# Mutating a minibinder against tellurite methyltransferase

The target was tellurite methyltransferase.

Target sequence: MKDELAKNICRYRKEKGLTQEELARKLGATFQAVSKWETAHTLPDITLLPGLAQALDISVDRLLGYVSYDKQVTIYEEEYKGREYYWGVDPSKACLRVLELLPPSTHLKLLDIGCGEGKDAVFFARNGYDVTAFDISDAGIEKTKRLADKAGVRVNIFKADIMDFRLETAFDVLYSSGVLHYVKPQLREEIFANYKRFTNPNGLHVFNVFVRKPFIAPPPEKEPTACPWISGELFTHYHDWLIRECTELIFDCSSSGISHQHAMSTIIAQKVQA

Starting binder sequence: DEELFLAHVRTPGGILTLKLENPSEEEIYELFDRVDRIMEEHPEVKEEDVHFFRYSEKEGLLKRVNRNFDELDDDDFF

Every structure and outcome here was computed, and none was measured.

## Design 1: L4I+H8Y+F53Y+G60P

In the starting binder, Leu4 lay against target Leu96 and Glu100, while His8 and Phe53 met target Pro103. His8 also hydrogen-bonded to the Glu100 backbone, and the backbone of Gly60 bonded to target Asn127.

Predicted affinity decreased when all four were mutated. The complex could not be modelled reliably, so no single mutation could be blamed, although proline may have suited the hydrogen-bonded strand at position 60 poorly. The starting binder remained the running best.

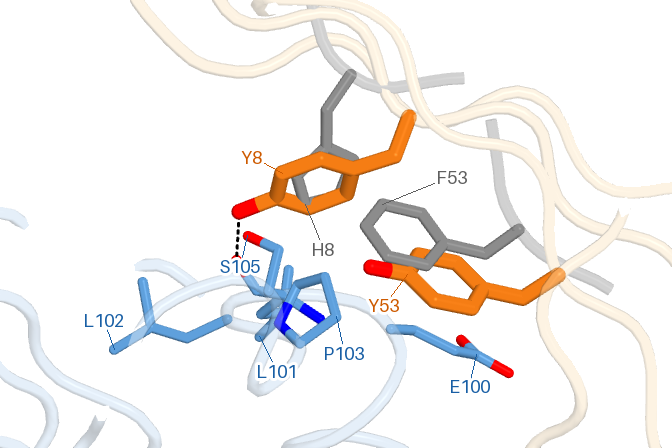
H8Y and F53Y near target Glu100, Pro103 and Ser105, with old side chains gray, new ones orange and target residues blue. The close-ups each come from a single predicted structure, whose polar contacts are dashed; the text counts only contacts that most of the models share.

## Design 2: F53H+E59D+L61G+F77P

Binder Phe53 rested on target Pro103. Glu59 and Leu61 both engaged target Arg126, by a backbone hydrogen bond and by packing respectively, whereas Phe77 had no lasting contact.

The combination was predicted to be harmful and was dropped. No trustworthy binding geometry emerged. Glycine removes a side chain and loosens a strand, and histidine is more polar than phenylalanine, so weaker nonpolar packing was one possible cause.

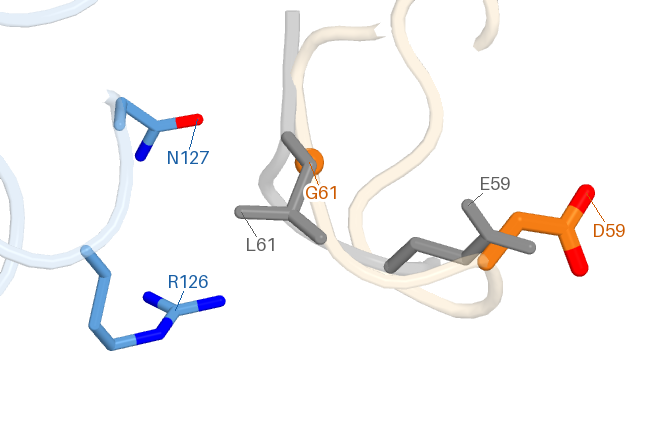
L61G and E59D beside target Arg126 and Asn127.

## Design 3: T11L+G13N+I15L+T17N

These mutations lay in the binder's first two strands and their connecting loop. Thr17 grazed target Glu100, while Thr11, Gly13 and Ile15 made no consistent contact.

Predicted affinity increased, and all four mutations entered the running best. The binder shifted on the target, bringing Leu15 against target Asn202 and Asn17 against target Leu101. Binder His51 and Phe53 reached target Ser105 as Phe78 left it, and Leu11 and Asn13 stayed outside the interface. Closer engagement of the second strand probably helped, but the mutations' individual contributions were unresolved.

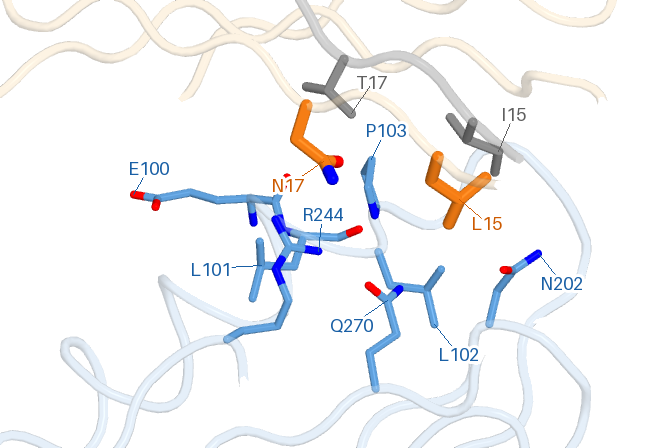
T17N and I15L with target Glu100, Leu101 and Asn202.

## Design 4: N17T+G60P+L62R

Binder Asn17, which touched target Leu101, reverted to threonine. Gly60 and Leu62 both made backbone hydrogen bonds to target Asn127, and Leu62 also sat against target Leu99 and Pro104.

Predicted affinity decreased sharply, and the mutations were discarded. The binder could not be placed with confidence. Plausibly, charged arginine was a poor match for the nonpolar patch, while proline disturbed the same strand.

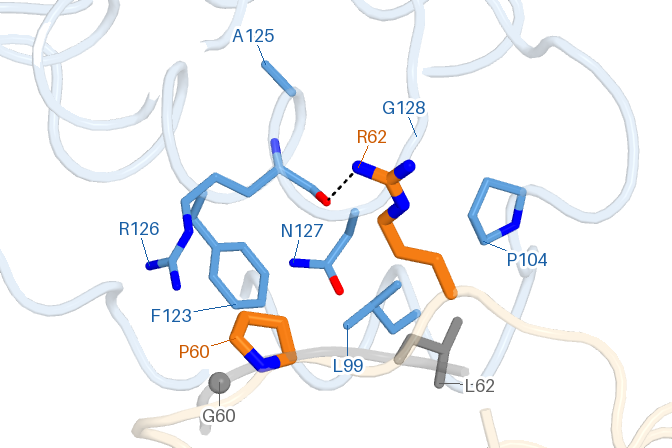
L62R and G60P among target Leu99, Pro104, Phe123 and Asn127.

## Design 5: E57P

Glu57, in a binder loop, had no persistent partner on the target.

Proline there was predicted to be harmless, with affinity about unchanged, and the running best stood. Pro57 made no steady contact either, and binder Leu4 and Leu62 lost touch with target Leu96 and Pro104, respectively. Apparently neither those contacts nor the negative charge at 57 mattered much.

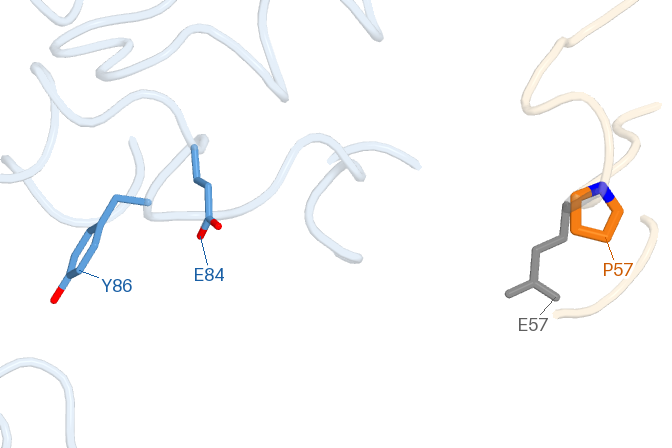
E57P with target Glu84 and Tyr86.

## Design 6: L15E+H51E+Y55W

Binder Leu15 contacted target Asn202, His51 met target Ser105, and Tyr55 nestled among target Leu96, Leu99 and Phe123.

This set was predicted to be very harmful and was not kept. There was no dependable model of its contacts. Tryptophan may have been too bulky for the tyrosine's site, though the new negative charges could also have been responsible.

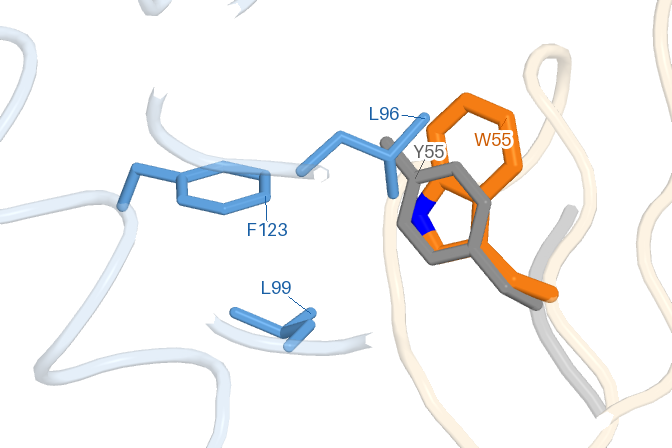
Y55W beside target Leu96, Leu99 and Phe123.

## Design 7: G60P

Binder Gly60, whose backbone bonded to target Asn127, was now mutated alone.

Predicted affinity decreased, so glycine stayed. Pro60 only brushed target Phe123, Arg126 and Asn127. The hydrogen bond at position 60 disappeared, as did the one from binder Glu59 to target Arg126. New contacts from binder Leu62 to Asn127 and from Arg64 to the target Pro104 backbone did not compensate. Proline lacks an amide hydrogen and restricts backbone angles, which likely spoiled this strand's hydrogen bonding and may have contributed in designs 1 and 4.

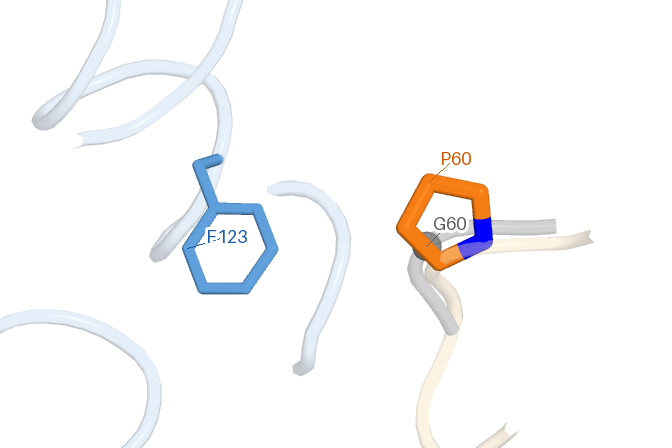
G60P next to target Phe123.

## Design 8: F53Y+L61F+L62A

Binder Phe53 covered target Pro103 and Ser105, and Leu61 leaned on target Arg126. Leu62 touched target Leu99 and Pro104 while bonding through its backbone to Asn127.

A large decrease in predicted affinity ruled the set out. The bound arrangement was too uncertain to read. Alanine would have given up most of the packing at 62, but the two aromatic substitutions could have added to the loss.

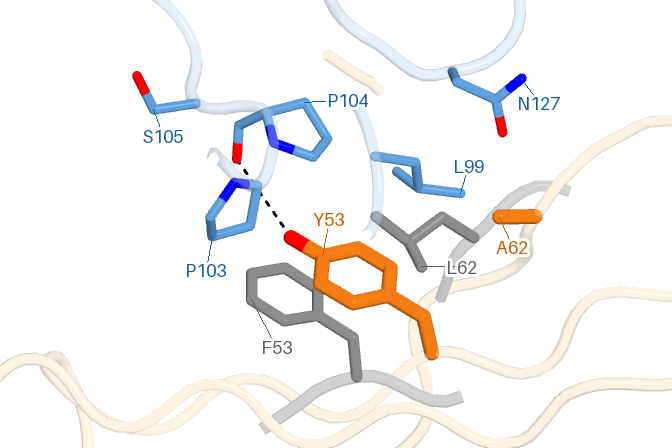
L62A and F53Y near target Leu99, Pro103, Pro104 and Ser105.

## Design 9: L15S+L61E+R64S+F77L

Binder Leu15 and Leu61 lay against target Asn202 and Arg126, respectively. Arg64 had no stable contact, and Phe77 skimmed target Pro104 and Ser105.

Predicted affinity decreased steeply, leaving the running best unchanged. Ser15, Ser64 and Leu77 had no steady hold on the target, and Glu61 made only glancing contact with Arg126 and Asn127. Despite the opposite charges, no salt bridge appeared. Losing the packing of both leucines was the likeliest explanation.

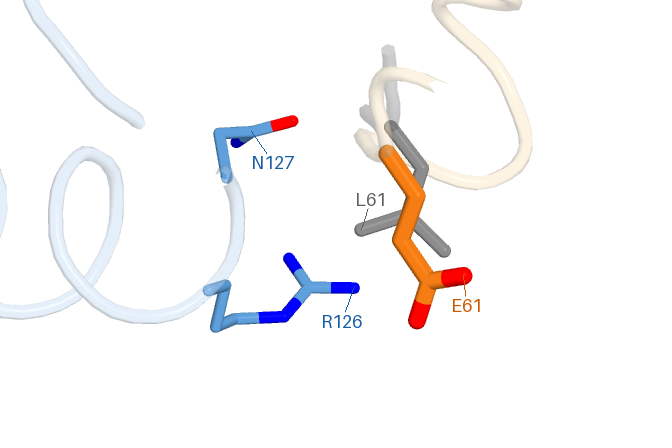
L61E alongside target Arg126 and Asn127.

## Design 10: H8F+L15F+H51D+Y55L

Binder His8 touched target Pro103, Leu15 touched Asn202 and His51 touched Ser105. Tyr55 spanned target Leu96, Leu99 and Phe123.

Together the mutations were predicted to be harmful, and they were set aside. Phe8 reached target Leu102, Pro103 and Ser105, Phe15 reached Asn202 and Gln270, and Asp51 kept Ser105, but Leu55 retained only Leu99. Binder Arg10 and Arg64 gained hydrogen bonds to Ser105, while Glu57 came near the like-charged target Glu100. Binder Leu4, Asn17 and Glu59 lost contacts with target Leu96, Leu101 and Arg126, respectively. These losses, perhaps especially at 55, seemed to outweigh the broader reach of the phenylalanines.

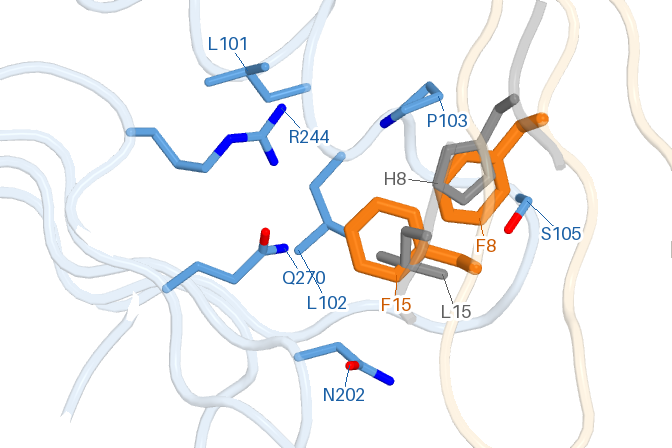
L15F and H8F with target Leu102, Pro103, Ser105, Asn202 and Gln270.

## Design 11: E57F

Binder Glu57, still without a regular target contact, became phenylalanine.

The mutation was predicted to be helpful and joined the running best. Phe57 settled against target Leu96, which binder Leu4 no longer touched, and binder Phe53 gained contact with target Pro104. Because proline had removed the same charge without benefit, the gain probably came from the ring covering nonpolar surface on Leu96.

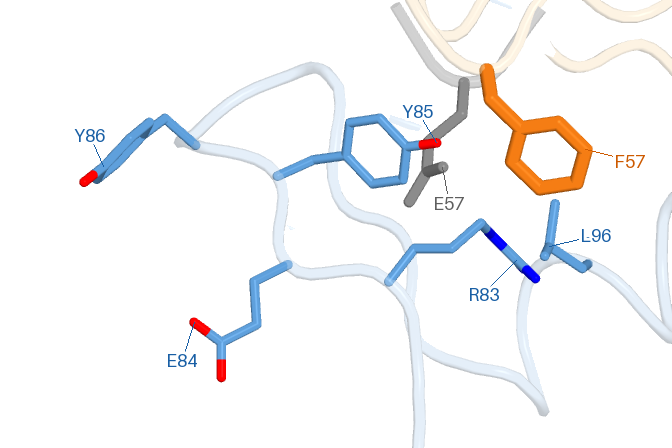
E57F near target Tyr85, Tyr86 and Leu96.

## Design 12: H51N+F53H+F77H

Binder His51 met target Ser105, Phe53 lay across target Pro103, Pro104 and Ser105, and Phe77 lightly touched the latter two.

Predicted affinity decreased greatly, and none of the mutations was retained. The binder moved, leaving Asn51 without steady contact, His53 on Pro103 alone and His77 grazing target Ser105 and Thr106. Binder Leu15 left Asn202, and Asn17 lost a hydrogen bond to the target Leu101 backbone, although Leu4, His8 and Leu62 regained earlier contacts. As in design 2, a smaller, more polar ring at 53 may have suited the target's prolines less well.

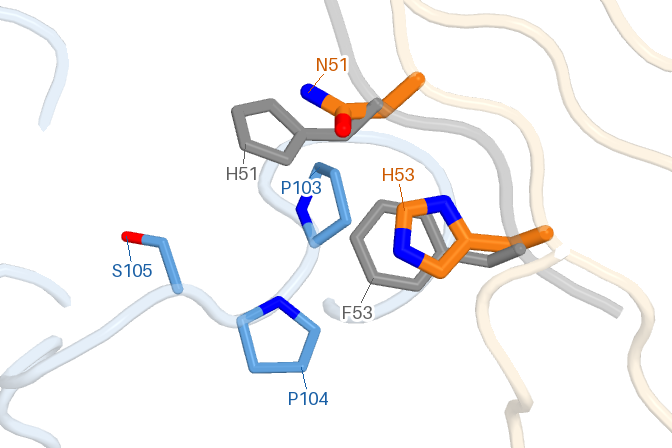
F53H and H51N by target Pro103, Pro104 and Ser105.

## Design 13: H8S+L15S+K19I+F57Y

Binder His8, Leu15 and Phe57 contacted target Pro103, Asn202 and Leu96, respectively. Lys19 formed a salt bridge with target Glu100, close to the positive target Arg97.

The design was predicted to be strongly harmful and was abandoned. No reliable complex was obtained. Isoleucine could not have kept the salt bridge and serines offer little packing surface, so the result said little about tyrosine at 57.

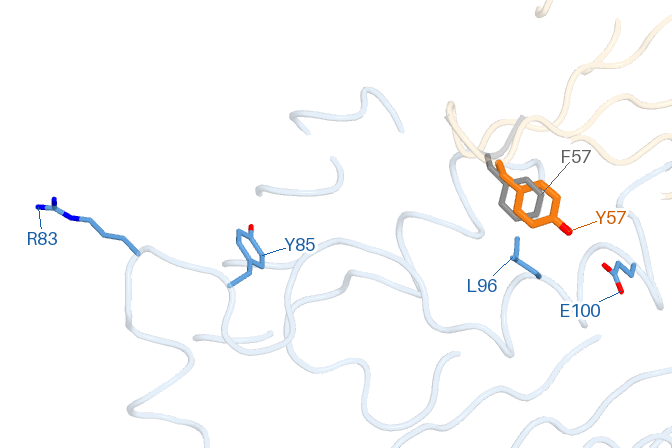
F57Y with target Arg83, Tyr85, Leu96 and Glu100.

## Design 14: H51D

Binder His51, on the third strand, rested against target Ser105.

Predicted affinity was essentially unchanged, and the running best kept histidine. Asp51 still touched Ser105. Binder Arg64 gained a hydrogen bond to that residue's backbone and Leu62 met target Leu99, while Phe53 lost target Pro104. These small exchanges appeared to cancel.

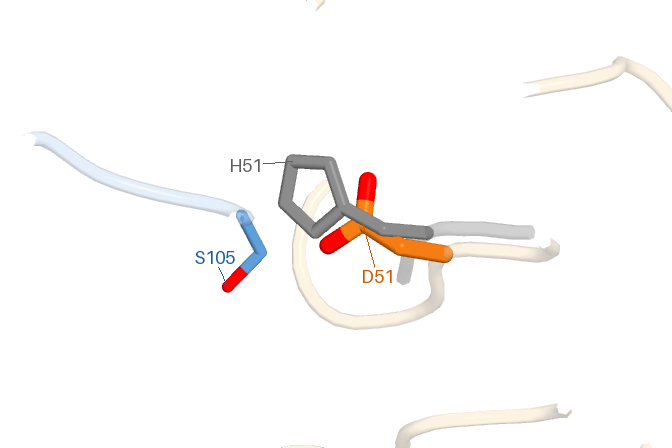
H51D beside target Ser105.

## Design 15: V9I+L16E+H51D

Binder Val9 and Leu16, on the first and second strands, had no sustained target contact, while His51 touched target Ser105.

Predicted affinity increased, making this the running best. Asp51 stayed on Ser105, and again binder Arg64 bonded to the Ser105 backbone while Phe53 left Pro104. Neither Ile9 nor Glu16 engaged the target. Since H51D alone had been neutral, the benefit presumably required V9I, L16E or both, but the contacts did not explain it.

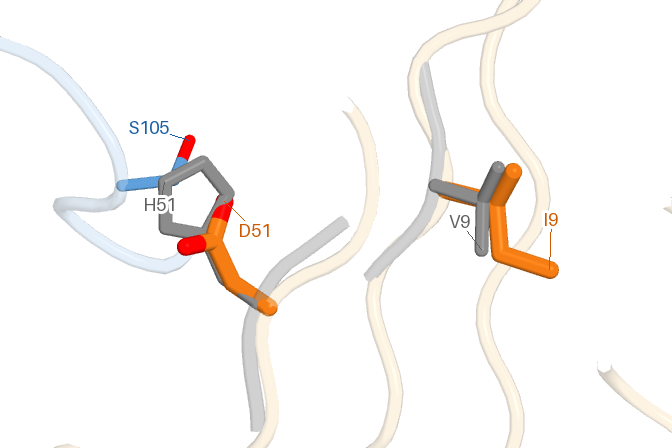
H51D and V9I with target Ser105.

## Design 16: Y55I

Binder Tyr55 occupied the hydrophobic patch of target Leu96, Leu99 and Phe123.

This single mutation caused a large decrease in predicted affinity, so tyrosine was retained. Ile55 reached only Leu99, like leucine in design 10. Binder Asn17 lost its packing with target Leu101 and Glu59 its bond to target Arg126, although Leu62 gained contact with target Leu99 and Asn127. Both aliphatic replacements seemed too short to span the patch.

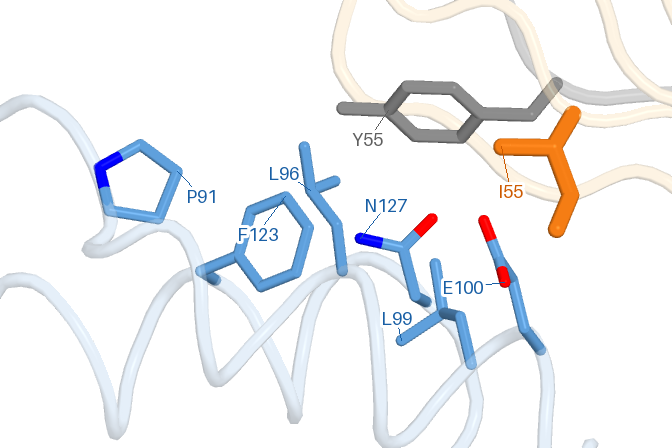
Y55I among target Leu96, Leu99 and Phe123.

## The overall best and what the predictions favored

Design 15 was the overall best, carrying V9I+T11L+G13N+I15L+L16E+T17N+H51D+E57F. Its predicted affinity was far above that of the start, and its interface was modelled with confidence.

Final binder sequence: DEELFLAHIRLPNGLENLKLENPSEEEIYELFDRVDRIMEEHPEVKEEDVDFFRYSFKEGLLKRVNRNFDELDDDDFF

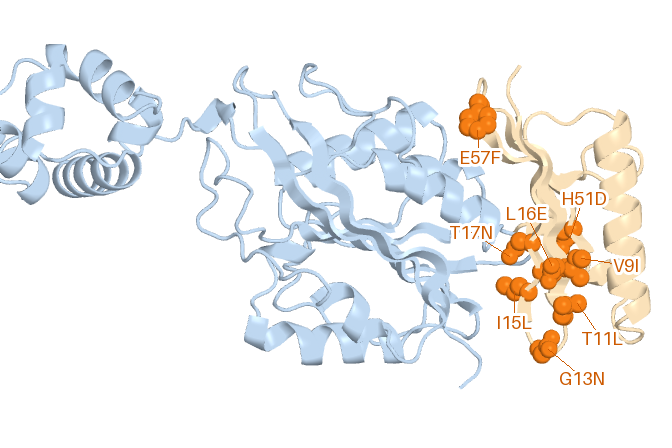
The final complex, with the target pale blue, the binder pale orange and side chains that differ from the start as orange spheres.

The predictions favored aromatic rings on the target's hydrophobic helical patch: binder Tyr55 across Leu96, Leu99 and Phe123, and Phe57 on Leu96. They also favored glycine over proline at 60, where the backbones of binder Glu59, Gly60 and Leu62 bonded to target Arg126 and Asn127. Single mutations supported the choices at 55, 57 and 60.

Combined mutations pointed less firmly to nonpolar side chains elsewhere: binder Phe53 on target Pro103 and Ser105, Leu61 on Arg126, Leu62 on Pro104 and Leu15 on Asn202. Polar residues completed the modelled interface, with binder His8 on target Pro103, Asn17 bonded to Leu101, Lys19 paired with Glu100, and Arg10 and Arg64 bonded to Ser105. Position 51 accepted histidine or aspartate.

The predictions most clearly disfavored a shorter aliphatic side chain at 55 and proline at 60. Sets that put small or charged residues at 15, 61 or 62, histidine or tyrosine at 53, or tryptophan at 55 also lowered predicted affinity, although none of those mutations was tested alone.